Scientist: The target is a terminase from Actinomyces sp. HMSC065F12: MVGVTEMRSVQGSRKDAPLPRCPAGMDPDAKKIWREVLRRYGAGCEKIAGPALEAFCGQMAMMRKLQKQVDDEGLIVLDSRGAAMRHPAFDMLIDLRKQIQSVSADFDPPKRRGR

The starting design is an 87-residue minibinder: MKFFEKIFEKVDEFFKSEPSEKEYVKFFRSLEKELRKALDDIDIEEDYPELAEYFKELYKKFSKYGKLGELFGDVFEEAFELFLLKR

The predicted pose of the binder on its target:
């Protein structure tokens, strides 16, 4: 762990500042997304590190899993009797993507002031 | 929109051949790829309201081919929506 160094030369966020801790019990894939989002957000990311981000990361993890399954299997599949049917995960995947799209801007990095 | 007209002509010919359930699954897989390519090449946001109205009639258009045609109409518009959301 990097100690307290370069304190007198810092005039904003530090490149190596620790990220806000993810909540206990998060799925490993959701934890990776938590870190990705906060690193991309940058300075001030502690403002978004809360229950809303936790929920967003969980939704993203589930969406990625379902999307991979649908990509691998196709949108129309055969059931056990050989009849064609819509993929069982399809409705949930669409719903998750809509939910994610509606809130994703809350977690985008802010534009720089002065522009 | 002539690209989608060509797709739907292929779909119509496909159903006229009285396909098996396996052939249908394979055919729809190929349509998924074609749809993804179409979304890469055009500004669909300007055209989407007209497409949405057009796609709402798909169920009726292909229901004449029975259960598989009804399934096509149900799933195709949602597949299009899914691919837009992925962009």
């Amino acid at each position: 762990m990097v100690g307290v160094t370069e304190m007198r030369s810092v005039q904003g966020s530090r490149k190596d500042a620790p990220l806000p801790r993810c909540p206990a019990g998060m799925d490993p894939d959701a934890k990776k997304i938590w870190r990705e989002v906060l690193r991309r957000y940058g300075a001030g990311c502690e403002k978004i590190a809360g229950p809303a981000l936790e929920a967003f990361c969980g939704q993203m993890a589930m969406m990625r899993k379902l999307q991979k399954q649908v990509d691998d299997e196709g949108l129309i599949v055969l059931d056990s009797r050989g009849a064609a049917m819509r993929h069982p995960a399809f409705d949930m995947l669409i719903d998750l993507r809509k939910q994610i799209q509606s809130v994703s801007a809350d977690f985008d990095p802010p534009k720089r002031r002065g522009r | 929109m002539k690209f989608f007209e060509k797709i739907f002509e292929k779909v119509d010919e496909f159903f006229k051949s009285e396909p098996s359930e396996k052939e249908y699954v394979k055919f729809f897989r190929s349509l998924e790829k074609e749809l993804r390519k179409a979304l890469d090449d055009i500004d669909i946001e300007e055209d989407y309201p007209e497409l949405a109205e057009y796609f709402k009639e798909l169920y009726k258009k292909f229901s004449k081919y029975g259960k598989l045609g009804e399934l096509f109409g149900d799933v195709f518009e949602e597949a299009f929506e899914l691919f837009l959301l992925k962009r």

Where do they meet?

Colleague: Binder helices 2 and 4 cover the target's Gly74–Leu75 loop, the strands carrying Ile76 and Ala84, and helical residues including Asp71, Phe90 and Arg97. All structures and outcomes here are computed predictions, plausible but unverified by measurement.

Scientist: Binder Glu32, in helix 2, touches target Leu75 and hydrogen-bonds to its backbone. How does E32I compare with the start?

Colleague: It probably underperforms. Isoleucine still touches Leu75, but its side chain cannot hydrogen-bond, which likely explains the drop.

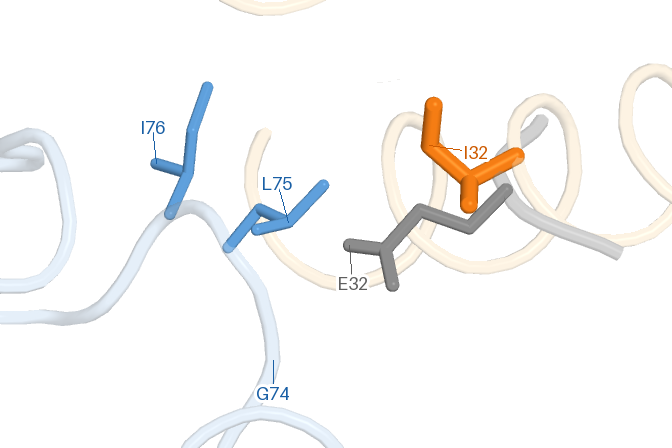
E32I beside target Gly74, Leu75 and Ile76, with the old side chain gray, the new one orange and target residues blue. Dashes in these pictures mark polar contacts in a single prediction; the description keeps to bonds found in a majority of the models.

Scientist: Binder Lys86, in helix 4, lies against target Gln67 and Arg97 and forms a salt bridge with Asp71. Which way does binding move with K86M?

Colleague: Upward, in the prediction. Methionine gives up the salt bridge but keeps the packing, and a neutral chain may sit more comfortably beside positive Arg97. This becomes the working design.

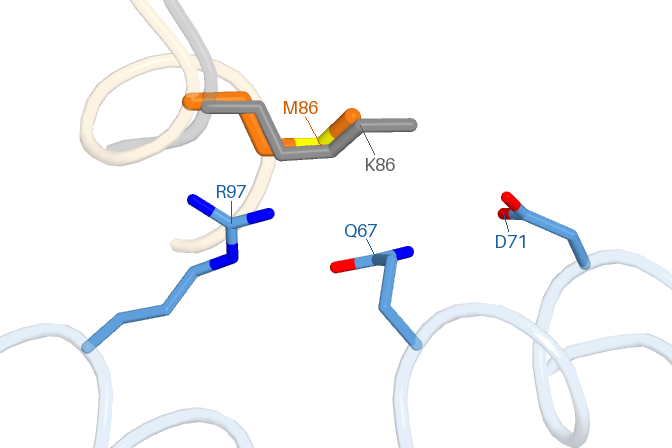
K86M with target Gln67, Asp71 and Arg97.

Scientist: Binder Leu82, also in helix 4, nestles against target Phe90, Leu93 and Ile94. Does L82E weaken or strengthen binding?

Colleague: It is predicted to weaken it. Glutamate gains a salt bridge to Arg97 but loses Leu93, and a charge probably suits this hydrophobic patch poorly.

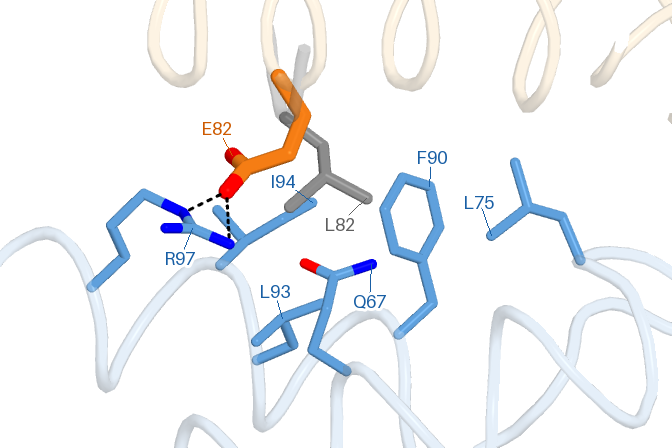
L82E with target Gln67, Leu75, Phe90, Leu93, Ile94 and Arg97.

Scientist: In helix 2, binder Glu21 touches target Ala83 and hydrogen-bonds to the Ala84 backbone. Binder Arg29 touches target Gly74 and bonds to the Asp71 backbone. How does E21R with R29A fare?

Colleague: It probably falls short of the working design. Arg21 only grazes the target, and Ala29 makes no lasting contact. Both backbone bonds disappear, so either change could be responsible.

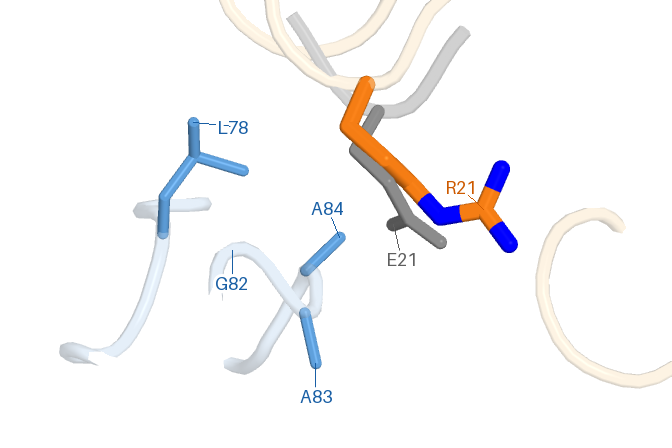
E21R with target Leu78, Gly82, Ala83 and Ala84.

Scientist: Binder Glu32 now touches target Gly74 as well as holding Leu75. Where does E32L take binding?

Colleague: Sharply downward, by prediction. Leucine keeps only the packing on Leu75. Like isoleucine, it loses the backbone bond, suggesting that this loop needs a polar partner. The contacts don't explain why the drop is larger here.

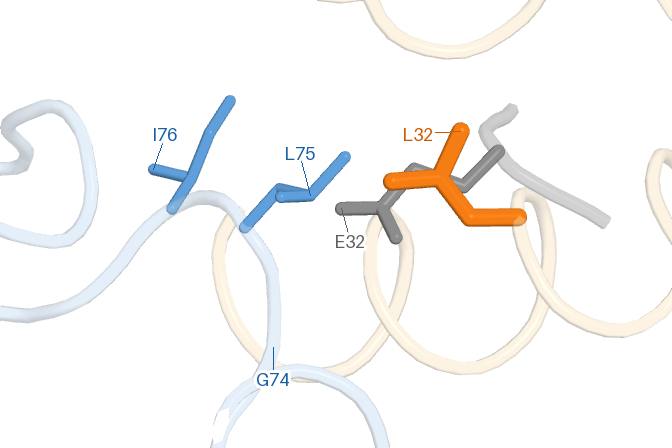
E32L with target Gly74, Leu75 and Ile76.

Scientist: Binder Lys22, in helix 2, only brushes target Leu78. Does K22G strengthen or weaken binding?

Colleague: Neither; predicted binding is about steady. Glycine is just as marginal a contact, so the lysine probably contributes little. The working design keeps Lys22.

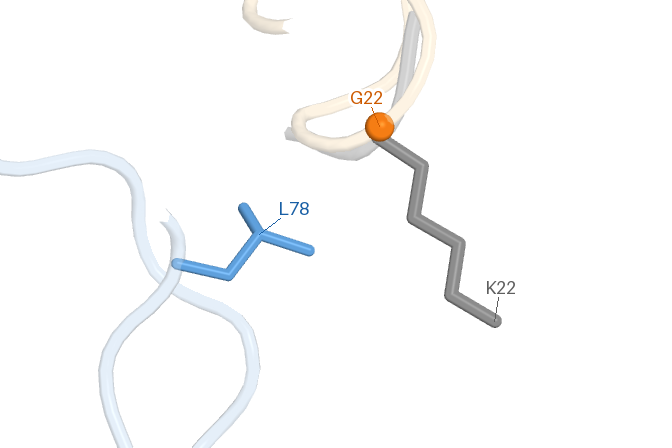
K22G with target Leu78.

Scientist: Binder Phe83, in helix 4, hardly reaches target Leu75. How do you rate F83P?

Colleague: It probably underperforms by a wide margin. Proline makes no stable contact, and neighboring binder Leu82 loses target Phe90 and Leu93. Proline lacks the backbone hydrogen that a helix relies on, so it likely distorts this stretch.

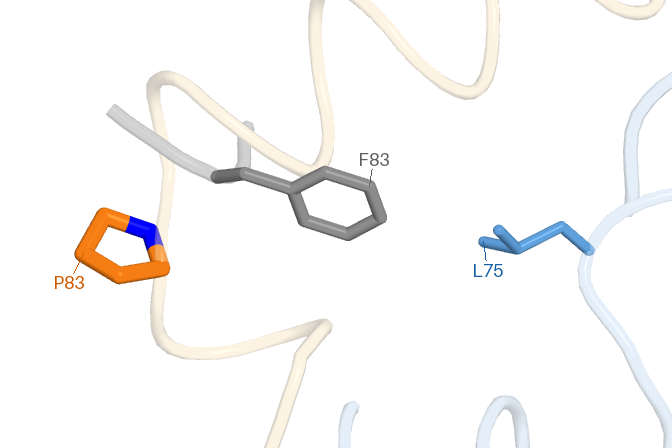
F83P with target Leu75.

Scientist: Binder Phe28, in helix 2, rests on target Ile76, while binder Asp74, in helix 4, skims target Arg86. Which direction for F28Y with D74Y?

Colleague: Downward, the prediction says. Tyr28 touches both Leu75 and Ile76, and Tyr74 leans on Arg86. The added contacts don't explain the decline, and neither change can be singled out.

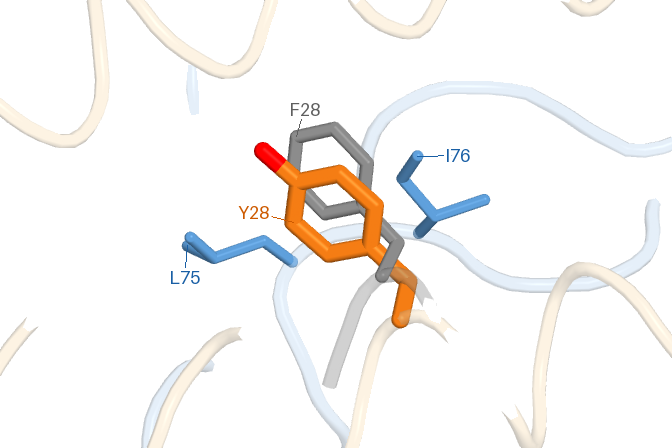
F28Y with target Leu75 and Ile76.

Scientist: Binder Glu78, in helix 4, forms a salt bridge with target Arg86, touches Phe90 and Ile94, and sits near Asp91. Does E78S weaken or strengthen binding?

Colleague: It is expected to strengthen it. Serine hydrogen-bonds to Arg86 and still touches Phe90. It likely helps by keeping a polar link while removing repulsion from negative Asp91. E78S joins K86M in the working design.

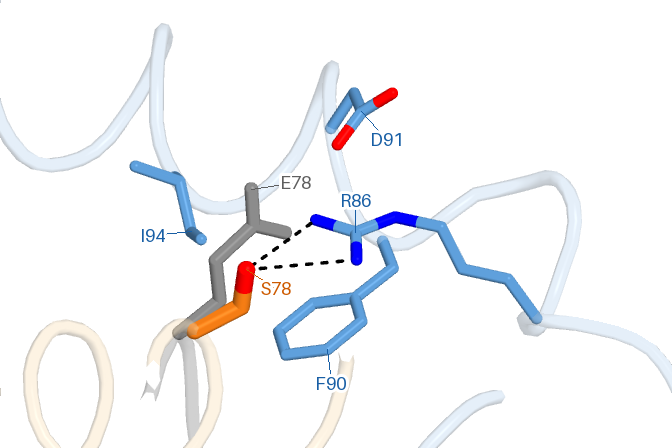
E78S with target Arg86, Phe90, Asp91 and Ile94.

Scientist: Binder Glu21 holds target Ala83 and the Ala84 backbone, and binder Ala79, in helix 4, lightly touches target Leu75 and Phe90. How does E21D with A79G compare?

Colleague: It probably does worse. Asp21 keeps the hydrogen bond and adds packing on Ala84, while Gly79 stays peripheral. Glycine may loosen the helix, though the pair doesn't isolate that effect.

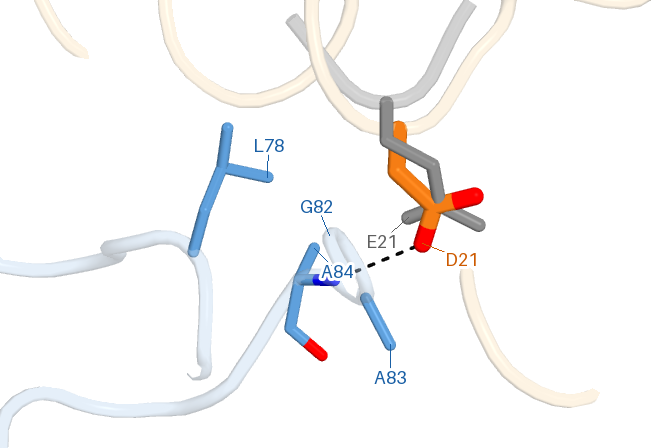
E21D with target Leu78, Gly82, Ala83 and Ala84.

Scientist: Back to binder Leu82, on target Phe90, Leu93 and Ile94. Which way does L82F move binding?

Colleague: Nowhere much; the prediction stays flat. Phenylalanine keeps that patch and reaches Gln67 and Arg97, but binder Glu81 loses its salt bridge to target Lys98. The gains and losses may cancel. Leucine stays.

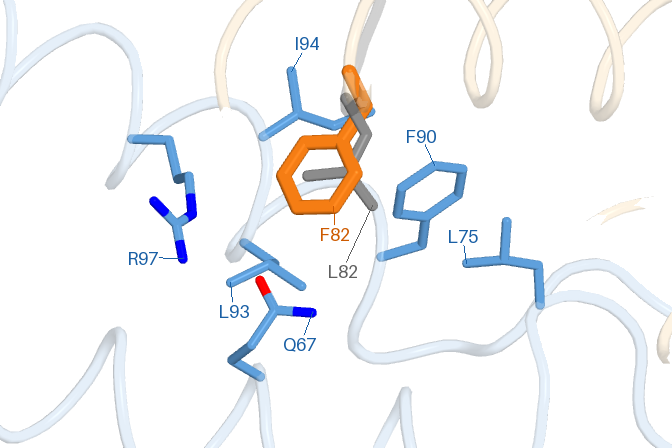
L82F with target Gln67, Leu75, Phe90, Leu93, Ile94 and Arg97.

Scientist: Binder Leu82 still covers that patch, with Ala79 at the edge of target Leu75 and Phe90. Does A79P with L82E strengthen or weaken binding?

Colleague: It weakens predicted binding greatly. Pro79 has no lasting contact, Glu82 merely grazes target Lys98, and binder Ser78 loses target Arg86 and Phe90. L82E was already unfavorable alone, and proline plausibly compounds it by disturbing helix 4.

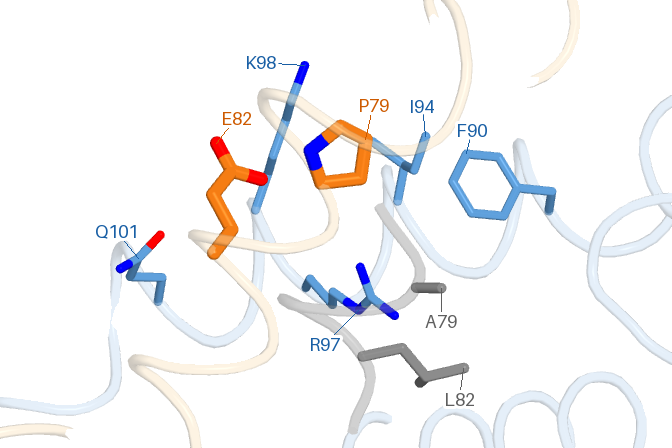
L82E and A79P with target Phe90, Ile94, Arg97, Lys98 and Gln101, the old binder laid onto the new pose.

Scientist: Binder Val75, in helix 4, sits against target Ile76 and Arg86. How does V75Y measure up?

Colleague: It probably falls far below the working design. Tyrosine retains only Ile76, and binder Leu71 loses target Met85. The ring may be too bulky for this space.

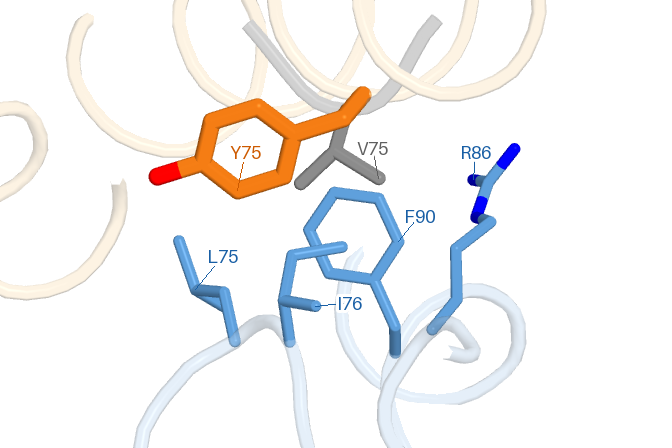
V75Y with target Leu75, Ile76, Arg86 and Phe90.

Scientist: Binder Leu85, late in helix 4, lies along target Arg97 and Lys98. Where does binding go with L85S?

Colleague: Down, as modelled. A backbone hydrogen bond with target Gln101 appears, but the packing is gone. Leucine probably suits the long hydrocarbon stems of those charged residues, which serine is too short to cover.

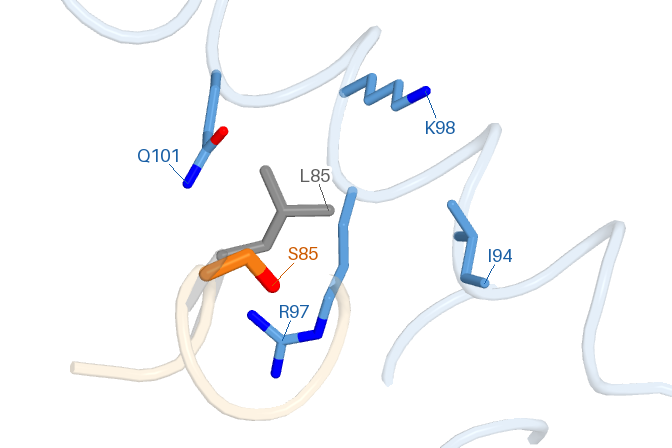
L85S with target Ile94, Arg97, Lys98 and Gln101.

Scientist: Binder Glu21 still holds target Ala83 and the Ala84 backbone, and binder Leu68, in helix 4, just brushes Ala84. Does E21D with L68K weaken or strengthen binding?

Colleague: The prediction is stronger binding. Asp21 keeps the backbone bond and fits against target Gly82, Ala83 and Ala84, while Lys68 makes no persistent contact. The shorter acid may fit more snugly, but E21D also appeared in an unfavorable pair, so neither change earns the credit alone. Both enter the working design.

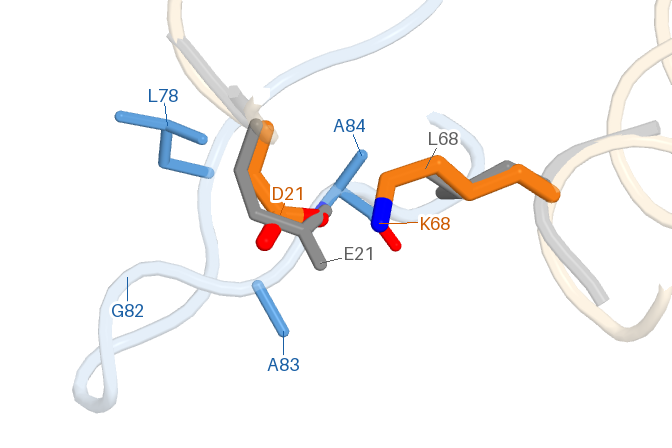
E21D and L68K with target Leu78, Gly82, Ala83 and Ala84.

Scientist: Binder Ser78 hydrogen-bonds to target Arg86 and touches Phe90. How does S78V compare?

Colleague: It probably underperforms. Valine touches Phe90 and Ile94 but cannot bond to Arg86. Taken with the glutamate result, this suggests that the position prefers a polar, uncharged side chain.

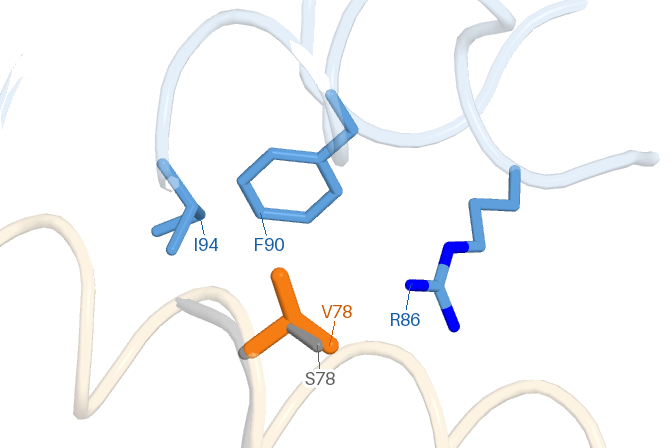
S78V with target Arg86, Phe90 and Ile94.

Scientist: Binder Asp21 covers target Gly82 through Ala84, and binder Val75 touches target Ile76 and Arg86. Which direction for D21E with V75T?

Colleague: Predicted binding goes down. Glu21 keeps the backbone bond but no longer packs against Ala84, and Thr75 loses Arg86. Binder Leu71 also slips off Ala84. The fit looks looser, though either change could be the cause.

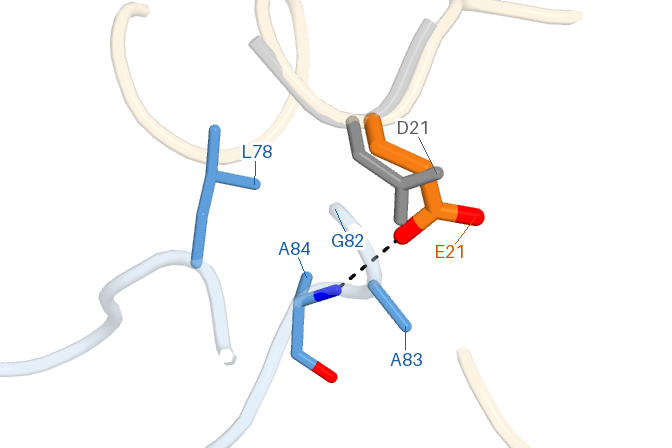
D21E with target Leu78, Gly82, Ala83 and Ala84.

Scientist: Binder Tyr24, in helix 2, covers target Ile76 and Ala84. Does Y24K strengthen or weaken binding?

Colleague: It is expected to weaken it. Lysine loses Ile76 and scarcely reaches Ala84. A flexible, charged chain is probably a poor substitute for a broad ring on this nonpolar surface.

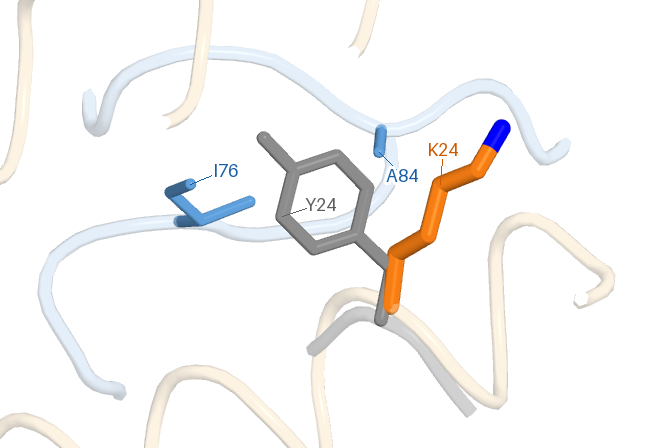
Y24K with target Ile76 and Ala84.

Scientist: Which design comes out best overall?

Colleague: The one carrying E21D, L68K, E78S and K86M: MKFFEKIFEKVDEFFKSEPSDKEYVKFFRSLEKELRKALDDIDIEEDYPELAEYFKELYKKFSKYGKKGELFGDVFESAFELFLLMR

It is predicted to bind far better than the start, with a confidently modelled interface.

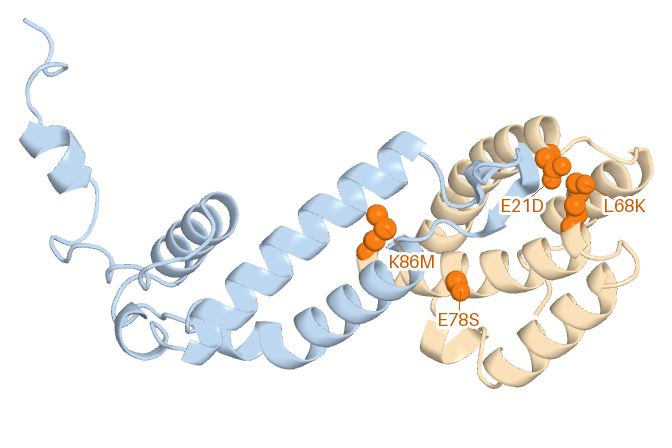
The whole final complex, with the target pale blue, the binder pale orange and side chains that differ from the start as orange spheres.

Scientist: So what does this target want from a binder?

Colleague: The predictions favor hydrophobic cover on two patches. Around target Ile76, that comes from binder Tyr24, Val25, Phe28, Leu71 and a compact Val75, though Val25 and Leu71 were never varied. Target Phe90, Leu93 and Ile94 take leucine or phenylalanine at binder position 82. Beside them, binder Leu85 and Met86 supply uncharged packing against target Arg97.

They also favor side chains that hydrogen-bond to the target's exposed backbone: binder Glu32 to Leu75 and, less certainly, Asp21 to Ala84 and Arg29 to Asp71. Binder position 78 does best with a small, neutral, polar residue that can reach target Arg86.

On the binder, they argue against proline within helix 4, a bulky ring at 75, an acid at 78 or 82, lysine at 24, serine at 85, and trading the hydrogen bond at 32 or 78 for hydrophobic contact.